A nanobody against a Pseudomonas pilus chaperone

A protein surface that mixes nonpolar side chains with charged ones poses a problem of balance: a partner must cover the first without stranding the second away from water. The site studied here, on a Pseudomonas protein containing a pili assembly chaperone N-terminal domain, was such a surface, with prolines and leucines among acidic and basic residues on strands and loops.

Target sequence: MNNYFAKGAALGGFLSLLTGPSHAGITLDGTRVVLAGPKKEASILVQNDESASFIIQSWIEPFSASTEQDIPLAITPPLKRLDGNARQRLRVLYQGTGLAADRESVFWLSVQEVPQKSKDENVLQIAVRQRIKLFYRPANLPGDVDQAPSKLQWRLALKNGKPTLEVRNDSAFHISFATVNIKSGSNTYPAPATMLLPYSSQSFAVEGTDSLVPNGTTRIEFETINDEGVSIQHSSNLSS

Starting nanobody: EVQLVESGGGLVQAGGSLRLSCVASGITSSSNVMAWYRQPPGNERDWVATIVGEGTFYADSVKGRFTVSRDNAKNTLYLQMNSLEPEDTATYYCWDETHKIWGQGTLVTVSS

A model of the two together, with the target as the first chain:
Amino acid sequence: MNNYFAKGAALGGFLSLLTGPSHAGITLDGTRVVLAGPKKEASILVQNDESASFIIQSWIEPFSASTEQDIPLAITPPLKRLDGNARQRLRVLYQGTGLAADRESVFWLSVQEVPQKSKDENVLQIAVRQRIKLFYRPANLPGDVDQAPSKLQWRLALKNGKPTLEVRNDSAFHISFATVNIKSGSNTYPAPATMLLPYSSQSFAVEGTDSLVPNGTTRIEFETINDEGVSIQHSSNLSS
Amino acid sequence: EVQLVESGGGLVQAGGSLRLSCVASGITSSSNVMAWYRQPPGNERDWVATIVGEGTFYADSVKGRFTVSRDNAKNTLYLQMNSLEPEDTATYYCWDETHKIWGQGTLVTVSS
């Protein structure tokens, strides 16, 4: 049995056997949106998977730190009643200026079902919010987004006495990790990672050891998520 | 308290023009994103046009006929509607994305 599929099936499946069809009412047709310049518009479909109508609410927000500046993006429609099994195209609109020209920018795109109240106390009502990454990718960035993960530079170091995996991203693109593992001999040590920003370096704690020492067979085995939401396997040596 | 008030609706013959206004009051800074929506009789509210900073965007059904613009000094959003068709009959609503508010709407009726 595939460990990825077992975990995914367990998470998605544990409610389907116990609660039936009242699970999650919204499906997006992707796990991210990429607005690629010189275009000023991108879209994603939202589907109501239930037979009942509900209202969806959509918005864009900063990825991390709040700022005073307005977001130069809009999403339309911000509010929509969506009949059973209907679909709605959400459009992301870019004003054409205000974002970096030398690298990707990232935001959150959120879509939420607005719950309708029920007087039947035997009915469990669950509001569902989905939150995906929204990338703006300027035209004419150096490099290739699909090749950026293979050009990451990995180092193993000690930080506060603990083994720490360092990675440098010299590309103009974000790197979304699904998994990051250090392979050393017959052992595998996870280094759970967050998304890596363009032109940045980050450090990730190595789990399951206090004293990892690299040798000539030490490799970094990692998975990234591409523009289509597909997990891609990579293997790299530690950098010199 | 932020409020949006639309005006300029009315009865017009097909092929005619109208200019809608949406005045925002109770704000301390202009909103970067504003939009027009419309609700035809018996239907849901549909997107018409959006302004994001200086960028303008239009639904396919109105492209080339409608123009969205604004005057930030007056806190006013405009919709110039030309070559009006009976299918443009709707209540037109202003949307302020920054403050997450709708106006009360202004009715446009296009007679054949």

Numbering ran sequentially along each chain, with no antibody scheme. All structures and outcomes came from computational prediction, and none was measured in an assay.

At the outset, the nanobody's CDR1 lay against target Asp70 to Ala74, and its CDR2 against Pro72, Leu73, Lys40 and Leu93 to Gln95. Framework residues and CDR3 met target Thr76 to Pro78, while framework acids paired with Lys80 and Arg81. Each trial modified the running best, initially this design, and was compared with it.

The first trial, p.Gly55Ser/p.Phe57Leu in CDR2, came out far behind in the prediction. Binder Gly55 had grazed target Gln95, and Phe57 had rested against Lys40, Leu93 and Tyr94. The variant could not be placed reliably on the target, so there were no new contacts to interpret, and neither swap could be blamed alone.

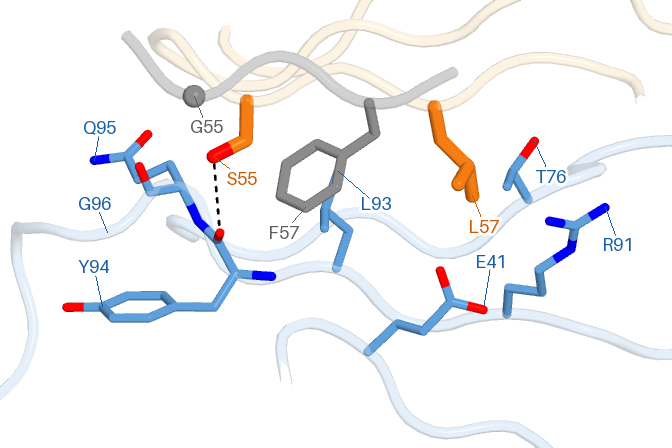
The p.Gly55Ser/p.Phe57Leu swaps near target Leu93, Tyr94 and Gln95, with old side chains gray, new ones orange and target residues blue. Dashes in these pictures mark polar contacts in a single prediction; some don't hold up in repeat predictions, and the text doesn't count them.

With p.Val33Ala/p.Gly53Gln, predicted binding was improved. In CDR1, Ala33 only brushed target Leu73 and Ala74, whereas valine had leaned on Ala74. In CDR2, Gln53 reached Pro72, where glycine had merely skimmed Gln95. Elsewhere, binder Asn32 and Val52 let go of Gln95, but Glu97 settled against Ala74 and hydrogen-bonded to the Ile75 backbone, and Trp102 met Pro78. A smaller residue 33 may have let CDR3 approach, although the swaps were not separated. Both were carried forward.

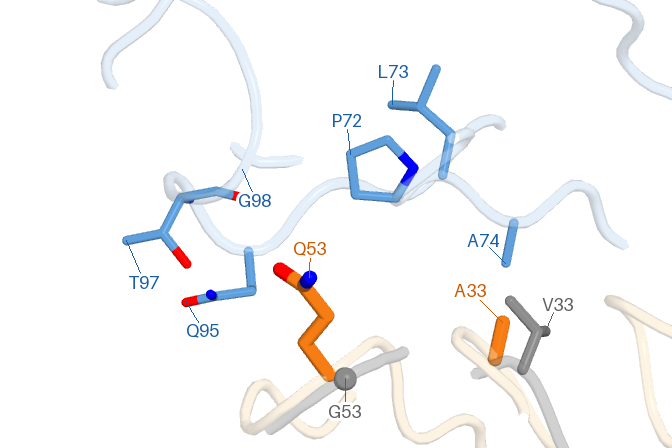
The p.Val33Ala/p.Gly53Gln swaps beside target Pro72, Leu73, Ala74 and Gln95.

The p.Glu54Gln/p.Lys100Asn trial reduced predicted binding greatly. Binder Glu54 in CDR2 had lain at the edge of target Gln95, and Lys100 in CDR3 at the edge of Trp59. Each swap removed a charge, and no dependable binding arrangement emerged. Such faint original contacts did not explain the loss.

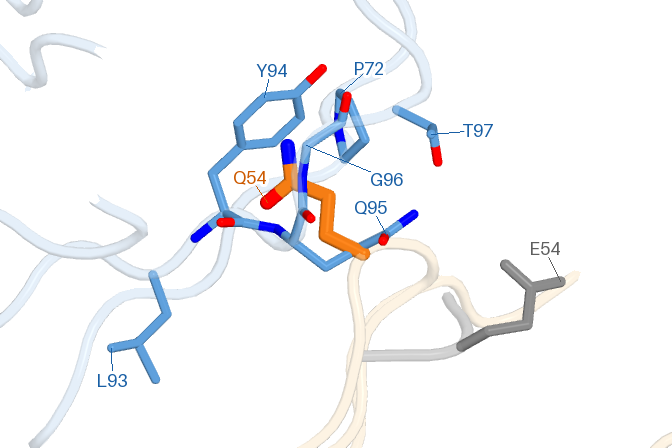
The p.Glu54Gln swap laid onto the earlier design's pose, near target Tyr94, Gln95 and Gly96.

After p.Asn32Leu in CDR1, predicted binding was essentially unchanged. Binder Asn32 had by then only a glancing contact with target Ile71, while leucine lay along Asp70, Ile71 and Pro72. The broader contact brought no clear benefit, and the running best kept asparagine.

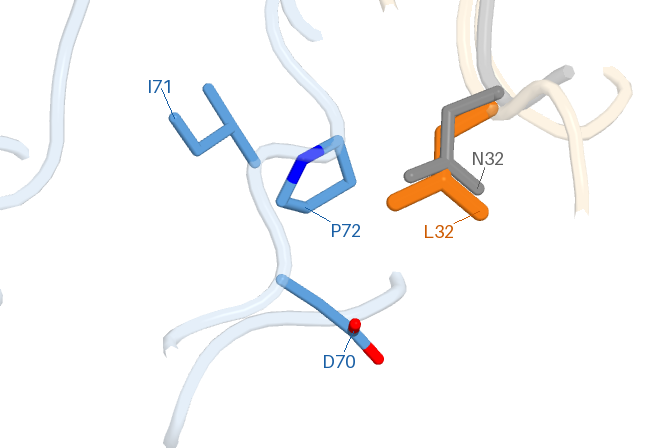
The p.Asn32Leu swap beside target Asp70, Ile71 and Pro72.

The pair p.Ala33Pro/p.Gly55Tyr sent computed binding sharply down. Binder Ala33 had been just within reach of target Leu73 and Ala74, and Gly55 of Gln95, but the variant's placement was too uncertain to read. Proline restricts the backbone and removes its amide hydrogen, while tyrosine replaces the most flexible residue with a bulky one. Either could have disturbed its loop.

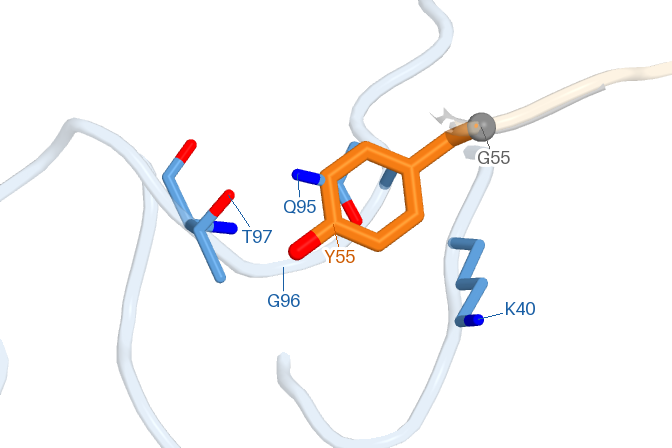
The p.Gly55Tyr swap laid onto the earlier design's pose, near target Lys40 and Gln95.

In CDR3, p.Trp95Gly/p.Glu97Gln made the modelled interface deteriorate severely. Binder Trp95 had covered target Pro78, and glycine made no lasting contact. Gln97 kept the hydrogen bond to the Ile75 backbone but no longer pressed on Ala74. Aromatic rings pair well with proline, so losing the indole was a plausible cause, though the change at 97 may also have contributed.

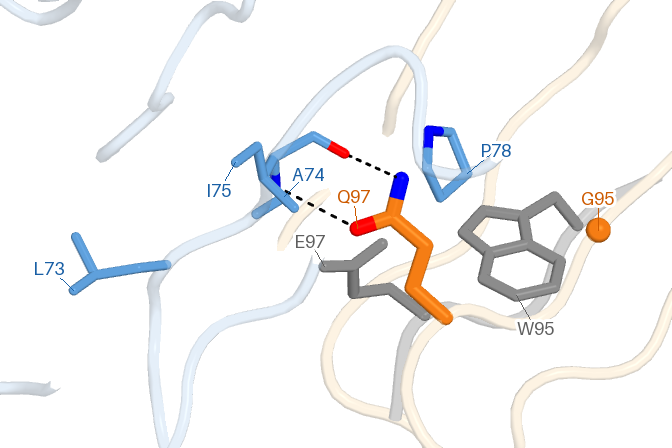
The p.Trp95Gly/p.Glu97Gln swaps near target Ala74, Ile75 and Pro78.

The single swap p.Glu97Tyr fell far behind in the prediction. Tyrosine lay against target Ala74 and Ile75, and binder Lys100 gained contact with Trp59, but the hydrogen bond to the Ile75 backbone disappeared. Added nonpolar contact apparently could not replace a slimmer side chain able to pair with the strand's backbone.

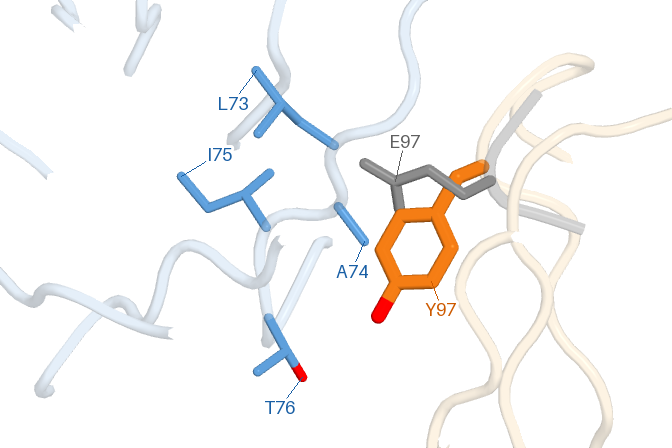
The p.Glu97Tyr swap beside target Ala74, Ile75 and Thr76.

Predicted binding was heavily reduced by p.Ala33Lys/p.Phe57Ser. The nanobody moved to another part of the target. Its Lys33, in place of an alanine near Leu73 and Ala74, met Pro192 and Thr194 and hydrogen-bonded to the Pro192 backbone. Ser57 only grazed Pro190 and Pro192, whereas phenylalanine had covered Lys40 and Leu93. The new contacts belonged to a different pose and said little about fit at the original site.

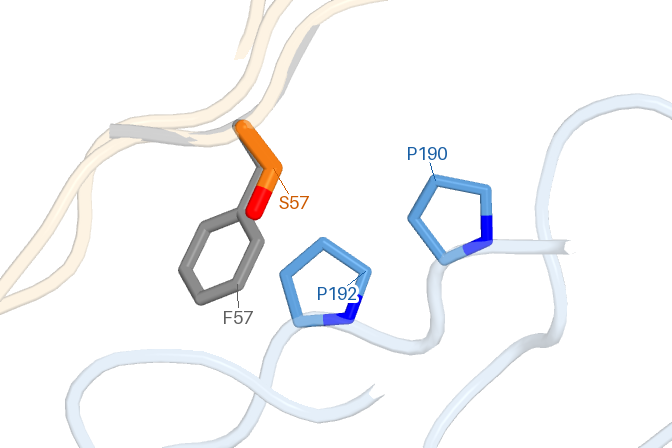
The p.Phe57Ser swap near target Pro190 and Pro192, with the old binder laid onto the new pose.

The modelled interface improved with p.Val52Ile/p.Thr98Lys. In CDR2, valine had touched target Leu73 and Leu93, and isoleucine, a carbon larger, reached Pro72 and Ala74 as well. In CDR3, Thr98 had held no stable contact, while lysine lay against Asp70, bringing a positive charge near an acid. Binder Asn32 also formed hydrogen bonds to Asp70 through both backbone and side chain. Fuller nonpolar packing and a closer hold on this loop could each have helped. Both swaps entered the running best.

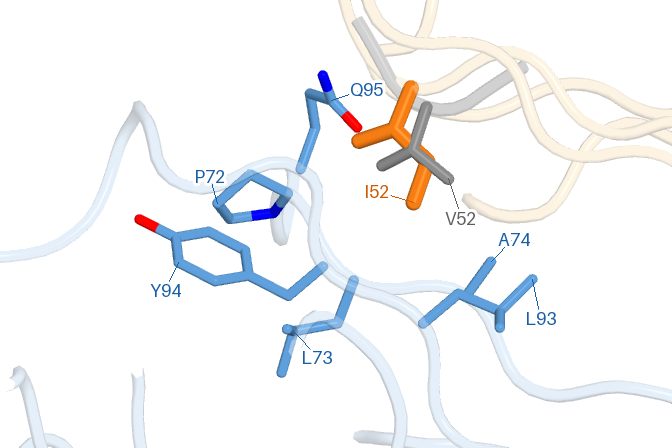
The p.Val52Ile swap among target Pro72, Leu73, Ala74 and Leu93.

When p.Asn32Leu was tried on this background, computed binding went up. Leucine gave up asparagine's side-chain hydrogen bonds to target Asp70, kept the one made by the binder backbone, and added Ile71 to the contacts with Asp70 and Pro72. The same swap had earlier been neutral, which suggested that leucine paid off once its backbone was tied to the target loop. It was retained.

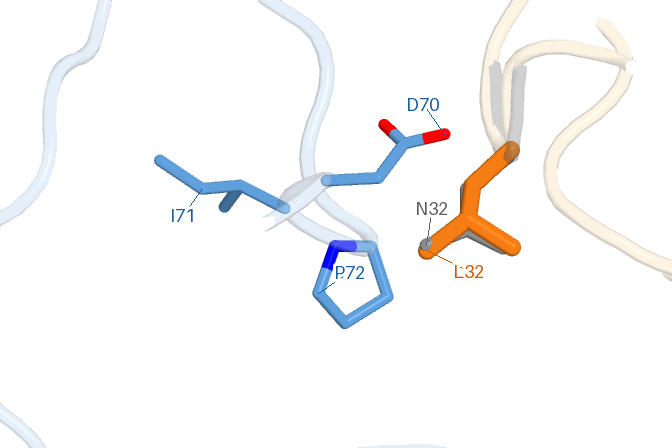
The p.Asn32Leu swap against target Asp70, Ile71 and Pro72.

With p.Leu32Phe, predicted binding stayed about level. Phenylalanine preserved the backbone hydrogen bond to target Asp70 and covered the same stretch, Asp70 to Pro72. The position seemed to have room for a ring but no further use for it, and leucine remained.

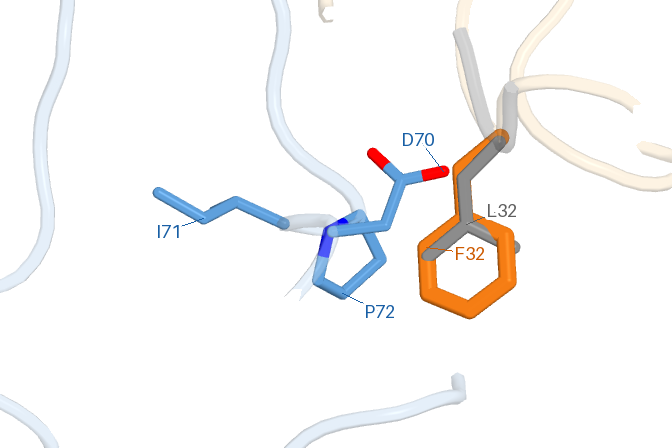
The p.Leu32Phe swap beside target Asp70, Ile71 and Pro72.

On its own, p.Gly55Tyr caused a steep fall in computed binding. Tyrosine rested firmly on target Gln95, which glycine had scarcely reached, so the contacts did not account for the result. Glycine can adopt backbone angles that are costly for other residues, and the CDR2 turn may have needed that freedom.

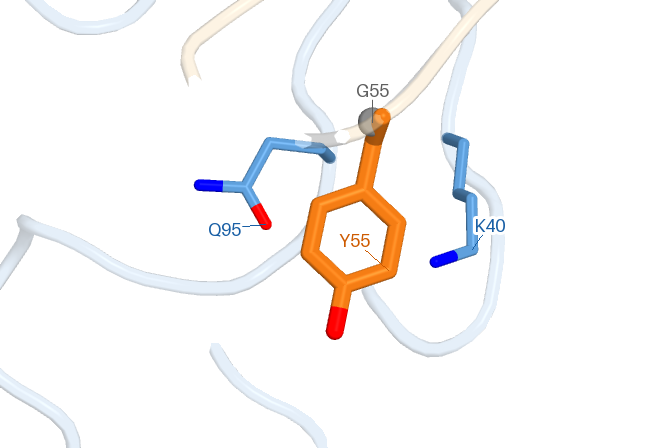
The p.Gly55Tyr swap near target Lys40 and Gln95.

The lone swap p.Phe57Leu came out far behind in the prediction. Binder Phe57 had spanned target Lys40, Leu93, Tyr94 and Gln95, while leucine reached only Leu93. Nonpolar character was evidently not enough, and the broad, flat ring was probably what bridged this patch.

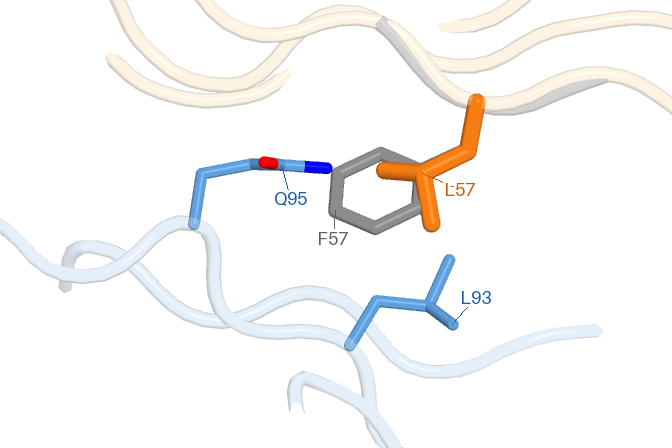
The p.Phe57Leu swap near target Leu93 and Gln95, with the old binder laid onto the new pose.

Under p.Ala33Glu/p.Phe57Ile, the modelled interface deteriorated greatly. Binder Glu33 pressed on target Ala74, which alanine had only brushed, and the pose shifted. Ile57 kept Leu93 but traded Lys40, Tyr94 and Gln95 for Thr76 and Arg91. Binder Tyr37 exchanged its hydrogen bond with Thr76 for one with the Leu79 backbone, Leu32 left Asp70, and Asp46 gained a salt bridge to Lys80. The lost ring, the acid beside a nonpolar patch, or both may have been responsible.

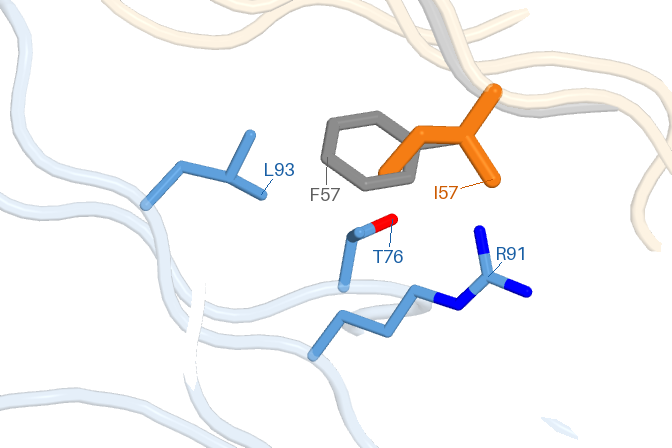
The p.Phe57Ile swap near target Thr76, Arg91 and Leu93, with the old binder laid onto the new pose.

For p.Ile52Ala/p.Gly55Phe, predicted binding was reduced. Binder Ala52 barely reached target Leu93 and gave up isoleucine's contacts with Pro72, Leu73 and Ala74. Phe55 settled on Lys40 and Leu93, where glycine had only skimmed Gln95. As the pose shifted, binder Leu32 slid off Asp70 and Pro72 toward Leu73, Ala74 and Gln95, and Tyr37 lost its hydrogen bond to Thr76. The new ring apparently did not offset the combined cost of shrinking residue 52 and replacing the glycine.

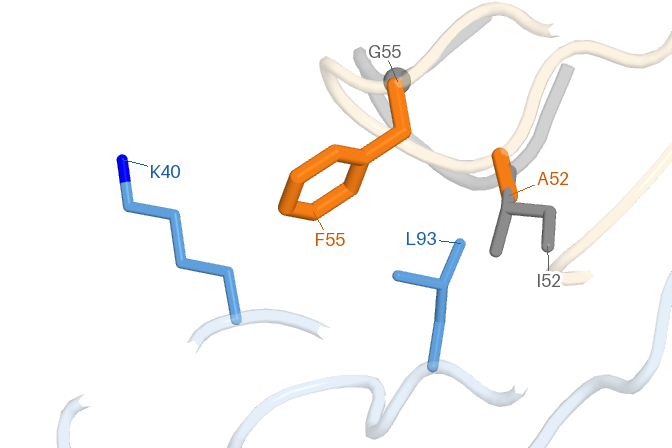
The p.Ile52Ala/p.Gly55Phe swaps near target Lys40 and Leu93, with the old binder laid onto the new pose.

The best design overall carried p.Asn32Leu/p.Val33Ala/p.Val52Ile/p.Gly53Gln/p.Thr98Lys. It came out far ahead of the start in the prediction, with a confidently modelled interface.

Final sequence: EVQLVESGGGLVQAGGSLRLSCVASGITSSSLAMAWYRQPPGNERDWVATIIQEGTFYADSVKGRFTVSRDNAKNTLYLQMNSLEPEDTATYYCWDEKHKIWGQGTLVTVSS

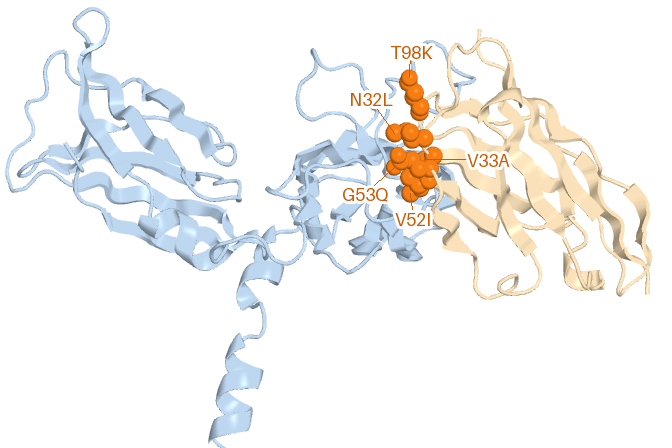
The final complex, with the target pale blue, the binder pale orange and side chains that differ from the start as orange spheres.

For this target, the predictions favored well-shaped nonpolar contacts supported by backbone hydrogen bonds. They favored leucine or phenylalanine at binder position 32 along target Asp70 to Pro72, isoleucine at 52 between Leu73 and Leu93, an aromatic ring at 57 across Lys40 and Leu93 to Gln95, and glutamate at 97 against the Ile75 backbone. Binder Tyr37, Trp95 and Trp102 gathered around target Pro78, Trp47 met Thr76, and Glu44 paired with Lys80 and Arg81, though none was tested alone. Small Ala33, polar Gln53 and basic Lys98 likewise had support only from paired swaps. The clearest things to avoid were bulk in place of Gly55, loss of the ring at 57 and tyrosine at 97. On weaker evidence, the predictions also disfavored proline or charge at 33, shrinking residue 52 or 95, and neutralizing Glu54 and Lys100 together.